# Tuning a nanobody against YycE, one substitution at a time

The target is YycE, an uncharacterized protein from *Bacillus subtilis*.

Target sequence: MGKRFSSFQAAQIRIARPTGQLDEIIRFYEEGLCLKRIGEFSQHNGYDGVMFGLPHADYHLEFTQYEGGSTAPVPHPDSLLVFYVPNAVELAAITSKLKHMGYQEVESENPYWSNGGVTIEDPDGWRIVFMNSKGISGK

Starting nanobody, numbered sequentially along the chain: QLQLVESGGGLVQAGGSLRLSCTASGSVSLAGWFRQGPGKEREFVAVIDLAEGQAYYVDSVKGRFTISRDNAKNTLYLQMNSLKSEDTAVYYCAAKPNSYNYDVYWGKGTRVTVSS

All structures and binding effects here are computed rather than measured, and they could be mistaken.

## 1. Ala94 to Leu

Would a colleague be right to expect weaker binding when the binder's Ala94 becomes Leu? Yes, predicted binding is far weaker.

In the starting design, our first reference, Ala94 just grazes the target's Val89. With leucine, the binder has no reliable placement on the target. The larger, branched side chain may simply not fit.

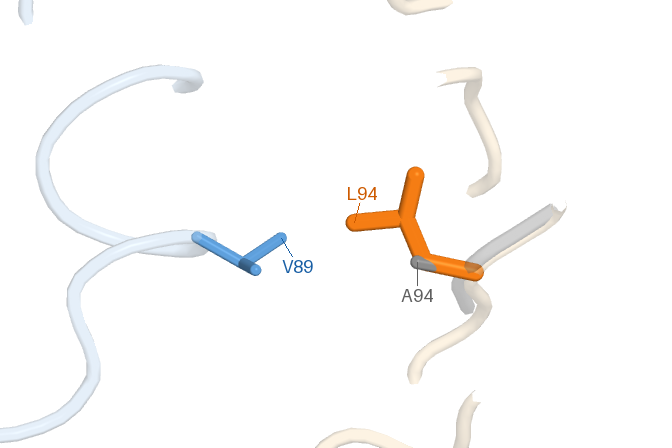
Ala94 to Leu near target Val89, with the reference laid onto the mutant's pose, the old side chain in gray, the new in orange and the target in blue. Dashes in these pictures mark polar contacts in a single prediction; only those that persist from model to model count as bonds in the text.

## 2. Tyr102 to Asn

Does changing the binder's Tyr102 to Asn improve binding? No, the prediction is roughly neutral.

Tyrosine rests against the target's Pro86, whereas asparagine only brushes Pro86, Asn87 and Glu90. Aromatic rings often pair well with proline, but this ring seems dispensable. The reference is unchanged.

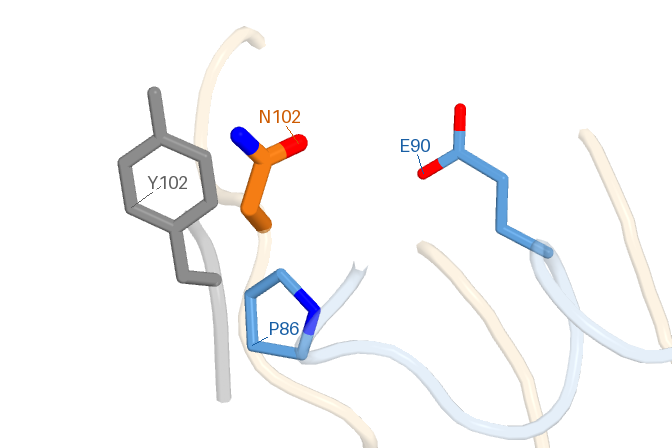
Tyr102 to Asn, with target Pro86 and Glu90.

## 3. Ala31 to Met

Is Ala31 to Met in the binder harmful or helpful? Helpful, according to the prediction, and this mutant becomes the reference.

Both side chains make only light contact with Val89, on a target helix, and the binder's Val104 loses its packing against target Asn87. Flexible, nonpolar methionine is a reasonable neighbour for valine, but the contacts do not explain the gain.

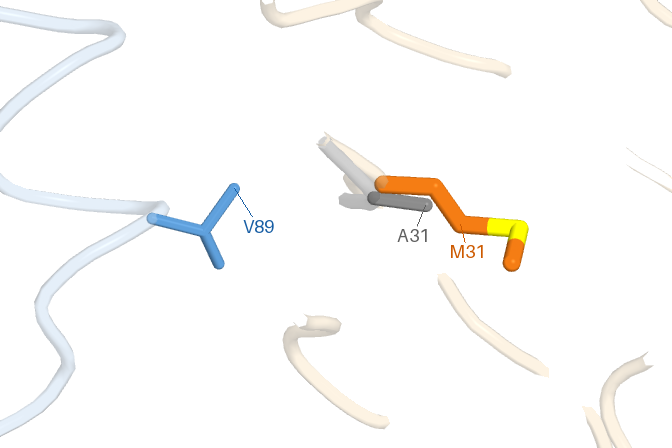
Ala31 to Met, with target Val89.

## 4. Lys96 to Tyr

Suppose the nanobody's Lys96 were Tyr. Would it be a poorer binder? Yes, it is predicted to be a far poorer one.

Lys96 lies against the target's Asn87 and Glu90, forming a salt bridge with the latter. Tyrosine replaces a flexible, positively charged chain with a neutral ring, and no convincing complex emerges. Either the lost charge or the new shape could be responsible.

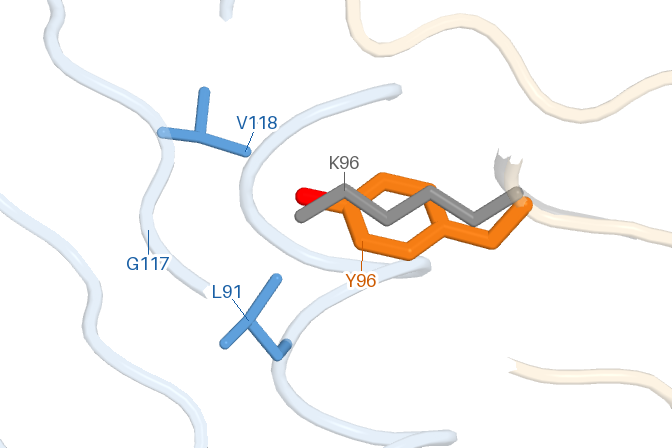
Lys96 to Tyr, with the reference laid onto the mutant's pose and target Leu91, Gly117 and Val118 drawn.

## 5. Tyr102 to Glu

Is it true that Tyr102 to Glu weakens the binder's hold? Yes, modelled binding is worse.

The packing against target Pro86 disappears. In exchange, the glutamate's backbone hydrogen-bonds to target Asn87, and the binder's Val104 settles against Asn87 again. These additions apparently fail to compensate, though losing the ring cannot be the whole story, since asparagine is tolerated here.

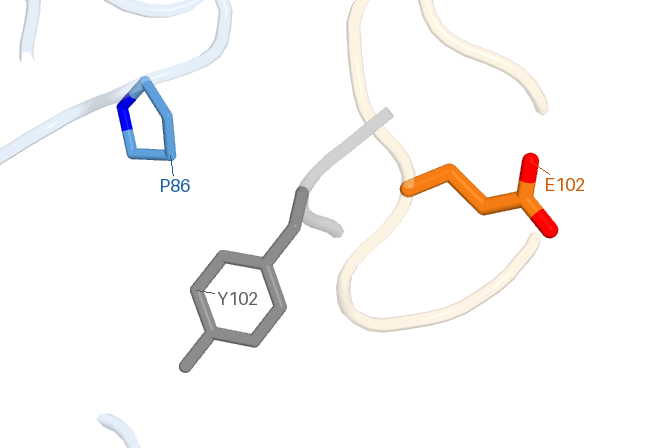
Tyr102 to Glu, with target Pro86.

## 6. Asn101 to Asp

Does the binder gain from Asn101 to Asp? No, computed binding stays about the same.

Neither residue keeps a consistent contact with the target, so the new charge probably has little to act on. The binder's Val104 regains its packing against target Asn87 without evident benefit, and Asn101 stays.

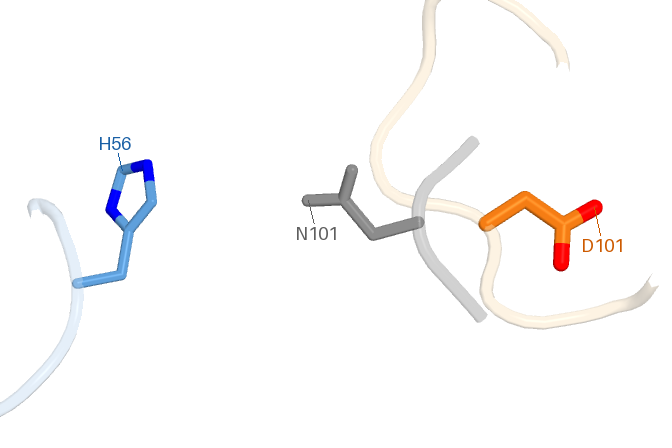
Asn101 to Asp, with target His56.

## 7. Tyr102 to Leu

Does Tyr102 to Leu hurt or help the binder? It hurts, the prediction suggests.

Leucine sits against the target's Pro86 as tyrosine does, and the binder's Val104 again meets target Asn87. The contacts leave the decline unexplained, but keeping a hydrophobic group beside the proline is evidently not enough.

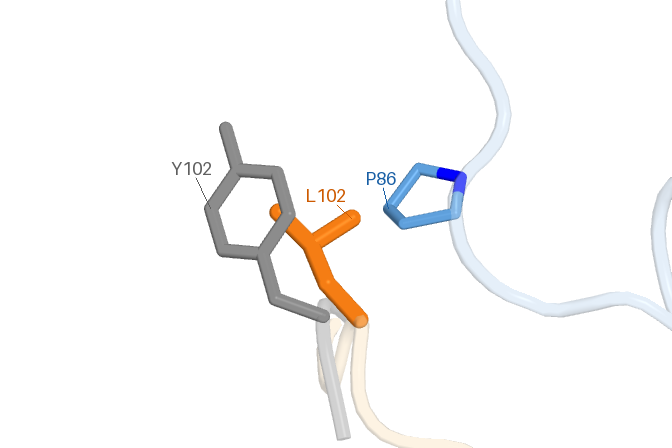
Tyr102 to Leu, with target Pro86.

## 8. Asp103 to Leu

If the binder carried Asp103 to Leu, would it bind more poorly? No, it is expected to do about as well as before.

Position 103 hydrogen-bonds to the target's Asn87 through its backbone, which leucine also supplies. That may explain the tolerance. Elsewhere, the binder's Phe34 and Trp106 lose their packing against target Asn87's neighbour Ala88, while its Val104 closes onto Asn87. The reference keeps aspartate.

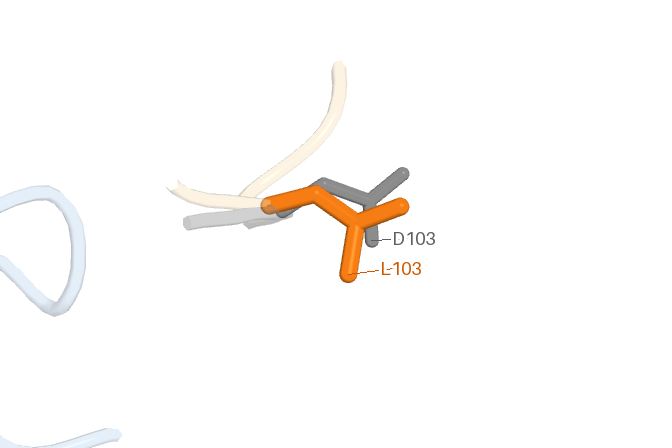
Asp103 to Leu, with no target residue near enough to draw.

## 9. Tyr102 to Met

A colleague suspects that Tyr102 to Met weakens the binder. Is that so? No, predicted binding is comparable.

Methionine preserves the contact with target Pro86, and the binder's Val104 returns to target Asn87. Leucine does the same yet fares worse, so perhaps an unbranched chain adapts more easily to this loop. Tyrosine stays.

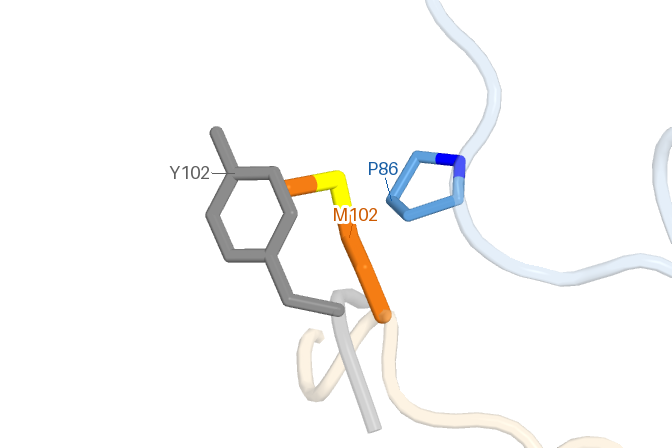
Tyr102 to Met, with target Pro86.

## 10. Gly32 to Glu

Does Gly32 to Glu improve the binder? No, it makes predicted binding far worse.

Gly32 lightly touches the target's Val89, and the mutant finds no dependable binding position. Glycine has no side chain, so it may permit a close approach to the helix that a long, charged glutamate prevents.

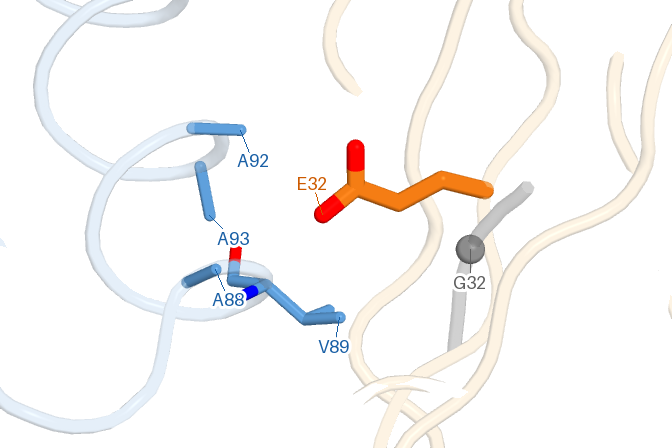
Gly32 to Glu, with target Ala88, Val89, Ala92 and Ala93.

## 11. Ala95 to Asn

Is the binder's Ala95 to Asn substitution harmful or helpful? Neither, going by the prediction.

The backbone hydrogen bond to target Asn87 survives, and the binder's Val104 gains packing against that same residue. The new amide finds no hydrogen-bond partner on the target, which may be why it adds nothing. Alanine remains.

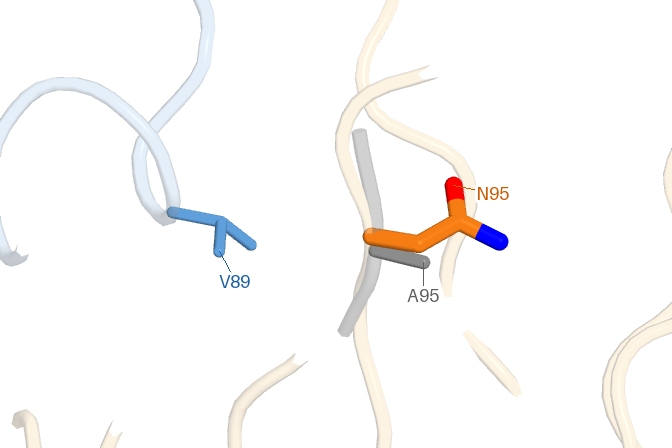
Ala95 to Asn, with target Val89.

## 12. Asp103 to Asn

Suppose the binder's Asp103 became Asn. Would binding suffer? No, it is modelled as about equal, and the reference stands.

Asparagine removes the charge but keeps the backbone hydrogen bond to target Asn87. The binder's Val104 gains packing against Asn87, while its Leu30 loses packing against target Val89. As with leucine, the main chain seems to matter most at position 103.

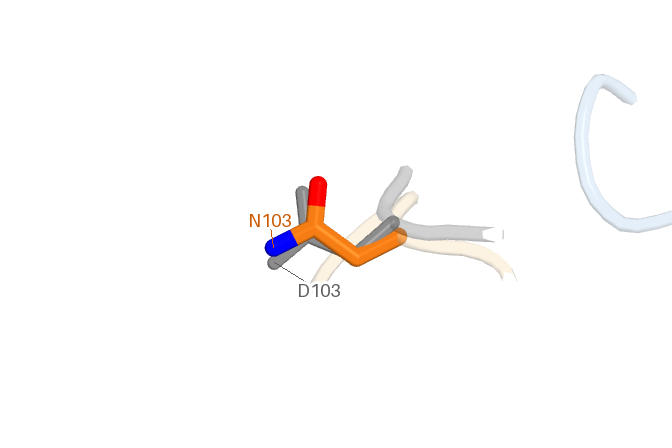
Asp103 to Asn, with no target residue close enough to show.

## 13. Ala95 to His

Is it fair to expect a weaker binder from Ala95 to His? Yes, computed binding is worse.

Histidine loses the backbone hydrogen bond to the target's Asn87 and only skims Asn87 and Val89, perhaps because its ring displaces the main chain. New contacts do not rescue it: the binder's Tyr102 meets target Lys134 and hydrogen-bonds to the backbone of target Lys139, and binder Val104 leans on Asn87.

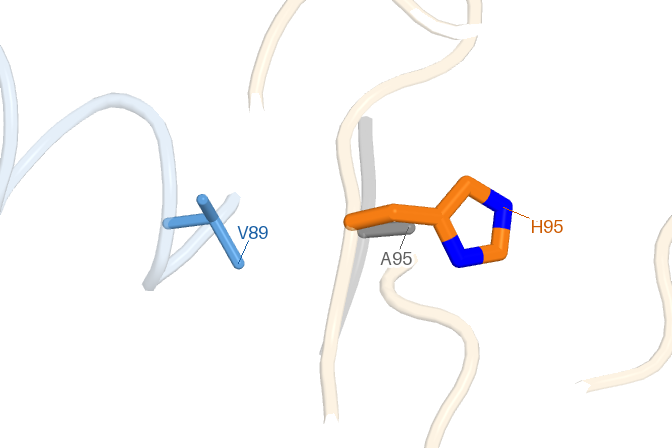
Ala95 to His, with target Val89.

## 14. Lys96 to Ile

Does Lys96 to Ile strengthen the binder's hold? No, the predicted hold is far weaker.

Isoleucine offers hydrocarbon for packing but cannot replace the salt bridge to target Glu90, and the binder's placement becomes uncertain. With both aromatic and aliphatic replacements failing, lysine's charge and reach look important.

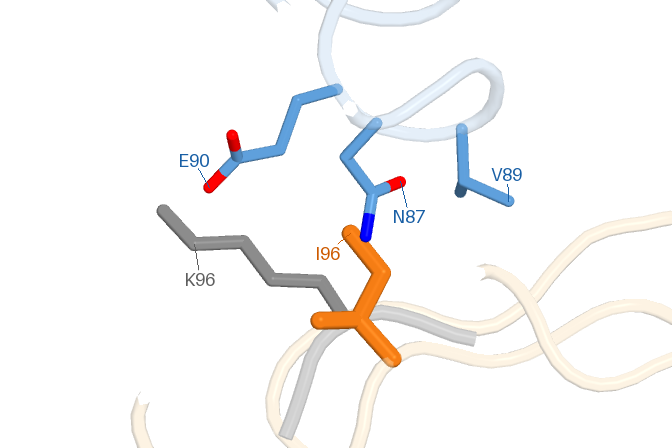
Lys96 to Ile, with target Asn87, Val89 and Glu90.

## 15. Gly32 to Trp

Is Gly32 to Trp good or bad for the binder? Very bad, by the prediction.

Glycine's faint contact with target Val89 gives way to a complex with no trustworthy arrangement. Tryptophan is neutral yet fails as glutamate does, which points to limited space or a backbone shape that needs glycine.

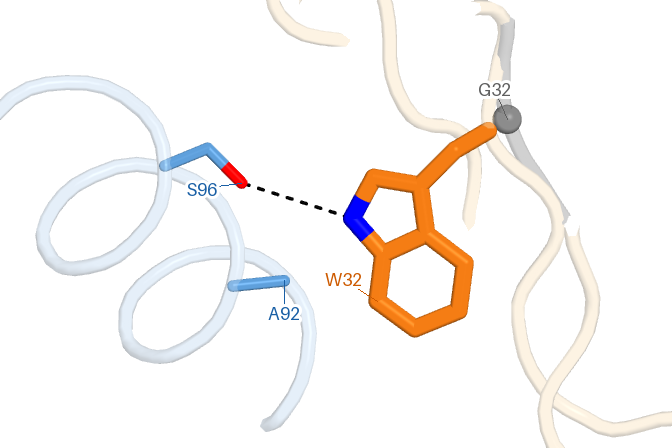
Gly32 to Trp, with the reference laid onto the mutant's pose and target Ala92 and Ser96 drawn.

## 16. Ala95 to Ser

With Ala95 to Ser, would the nanobody be a poorer binder? Yes, though the predicted loss is slight.

The backbone hydrogen bond to target Asn87 remains. The binder even adds a salt bridge from its Glu52 to target Lys97, a hydrogen bond between the backbones of its Tyr102 and Asn87, and packing from its Val104 onto Asn87. None of this accounts for the dip.

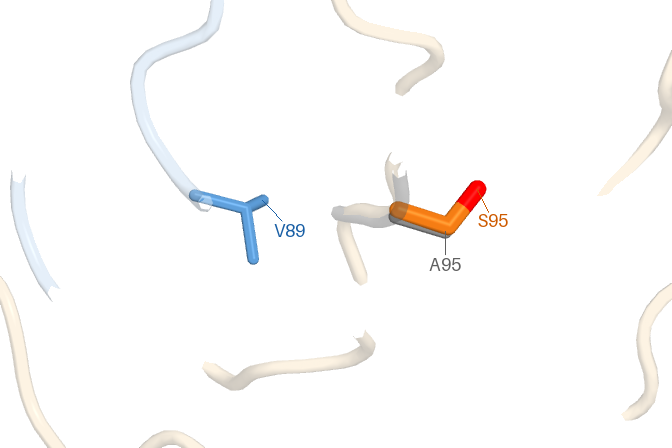
Ala95 to Ser, with target Val89.

## 17. Val104 to Thr

Would a colleague be right that Val104 to Thr weakens the binder? No, it is predicted to bind more strongly, and this mutant becomes the reference.

Valine only brushes the target's Pro86 and Asn87. Threonine is similar in shape but swaps a methyl for a hydroxyl, which hydrogen-bonds to the backbone of target Ala88. That residue begins a helix, where backbone groups often lack partners, so the new bond plausibly explains the gain.

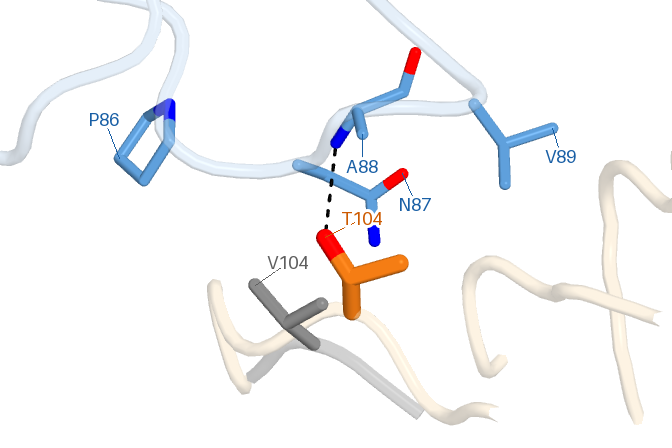
Val104 to Thr, with target Pro86, Asn87, Ala88 and Val89.

## 18. Pro97 to Ala

Does Pro97 to Ala in the binder improve binding? Yes, the prediction is slightly better, and Ala97 joins Met31 and Thr104 in the reference.

Proline grazes the target's Asn87, while alanine makes no lasting target contact. The contacts offer no reason for the gain, although removing proline's rigid ring might let the binder's loop settle more comfortably.

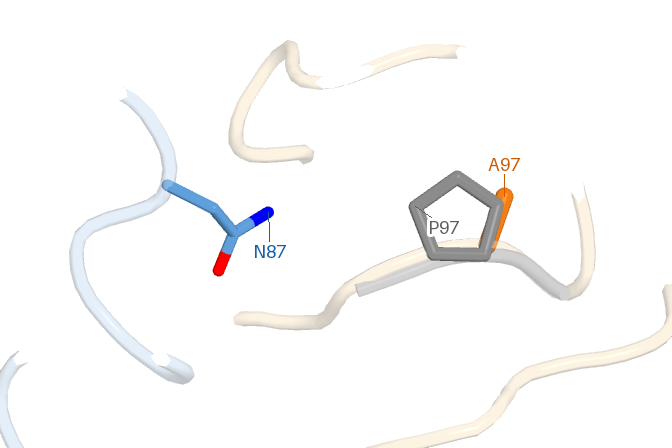
Pro97 to Ala, with target Asn87.

## 19. Tyr102 to Asp

Is Tyr102 to Asp harmful or helpful to the binder? Neither, as modelled, so tyrosine stays.

Aspartate still rests against target Pro86, and the backbone of the binder's Ala95 regains a hydrogen bond to target Asn87. Negative charge alone therefore seems unlikely to explain glutamate's poorer result, although the reference has since changed.

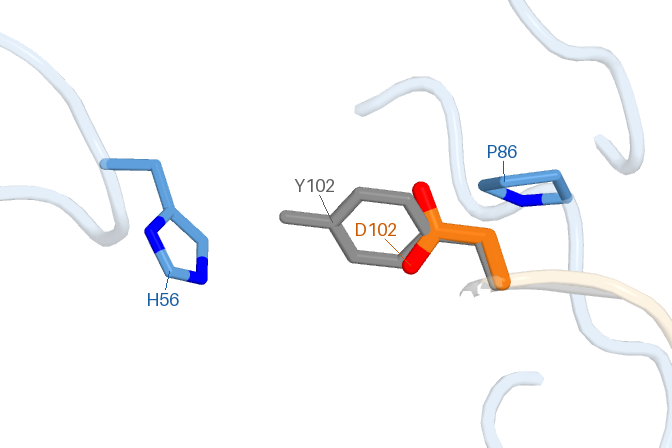
Tyr102 to Asp, with target His56 and Pro86.

## What YycE wants from a binder

The best design combines Ala31 to Met, Pro97 to Ala and Val104 to Thr. It is predicted to bind far better than the starting nanobody, with moderate confidence in the modelled interface.

Final sequence: QLQLVESGGGLVQAGGSLRLSCTASGSVSLMGWFRQGPGKEREFVAVIDLAEGQAYYVDSVKGRFTISRDNAKNTLYLQMNSLKSEDTAVYYCAAKANSYNYDTYWGKGTRVTVSS

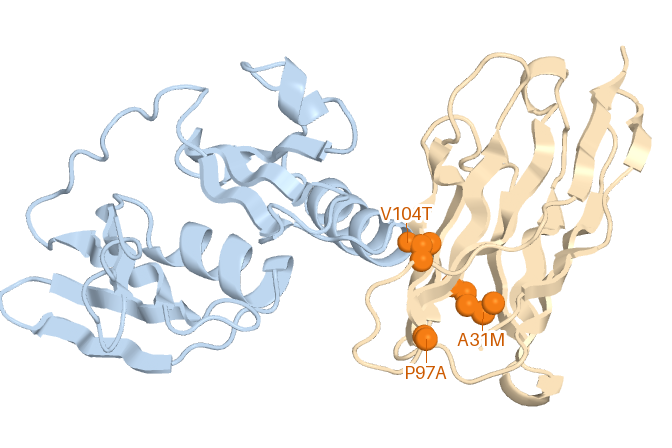
The final complex, with the target in pale blue, the binder in pale orange and the substituted side chains as orange spheres.

The predictions favor hydrophobic and aromatic side chains along the target's helix. The binder's Leu30 covers target Val89, Glu90 and Ala93, its Phe34 meets Ala88 and Val89, and its Trp106, Phe44 and Val47 lie against Ala88, Ala92 and Ala93 respectively. Binder Tyr56 reaches target Ser96, Lys97 and His100. These binder positions are never varied, so their roles rest on the modelled structure alone.

Where the target's loop enters that helix, the predictions favor polar partners: lysine at binder position 96 for Glu90, threonine at 104 for the Ala88 backbone, and a backbone hydrogen bond from 103 to Asn87. The binder's Asp103 also forms a salt bridge with target Lys134 in the final complex, though its charge is dispensable in an earlier reference. Methionine at binder position 31 and, slightly, alanine at 97 are preferred for less clear reasons.

The predictions argue most strongly against enlarging the binder's Gly32 or Ala94, or replacing its Lys96. Binder position 95 tolerates Asn but disfavors His and, mildly, Ser. Position 102 accepts Tyr, Asn, Met or Asp beside target Pro86, while Glu and Leu are best avoided.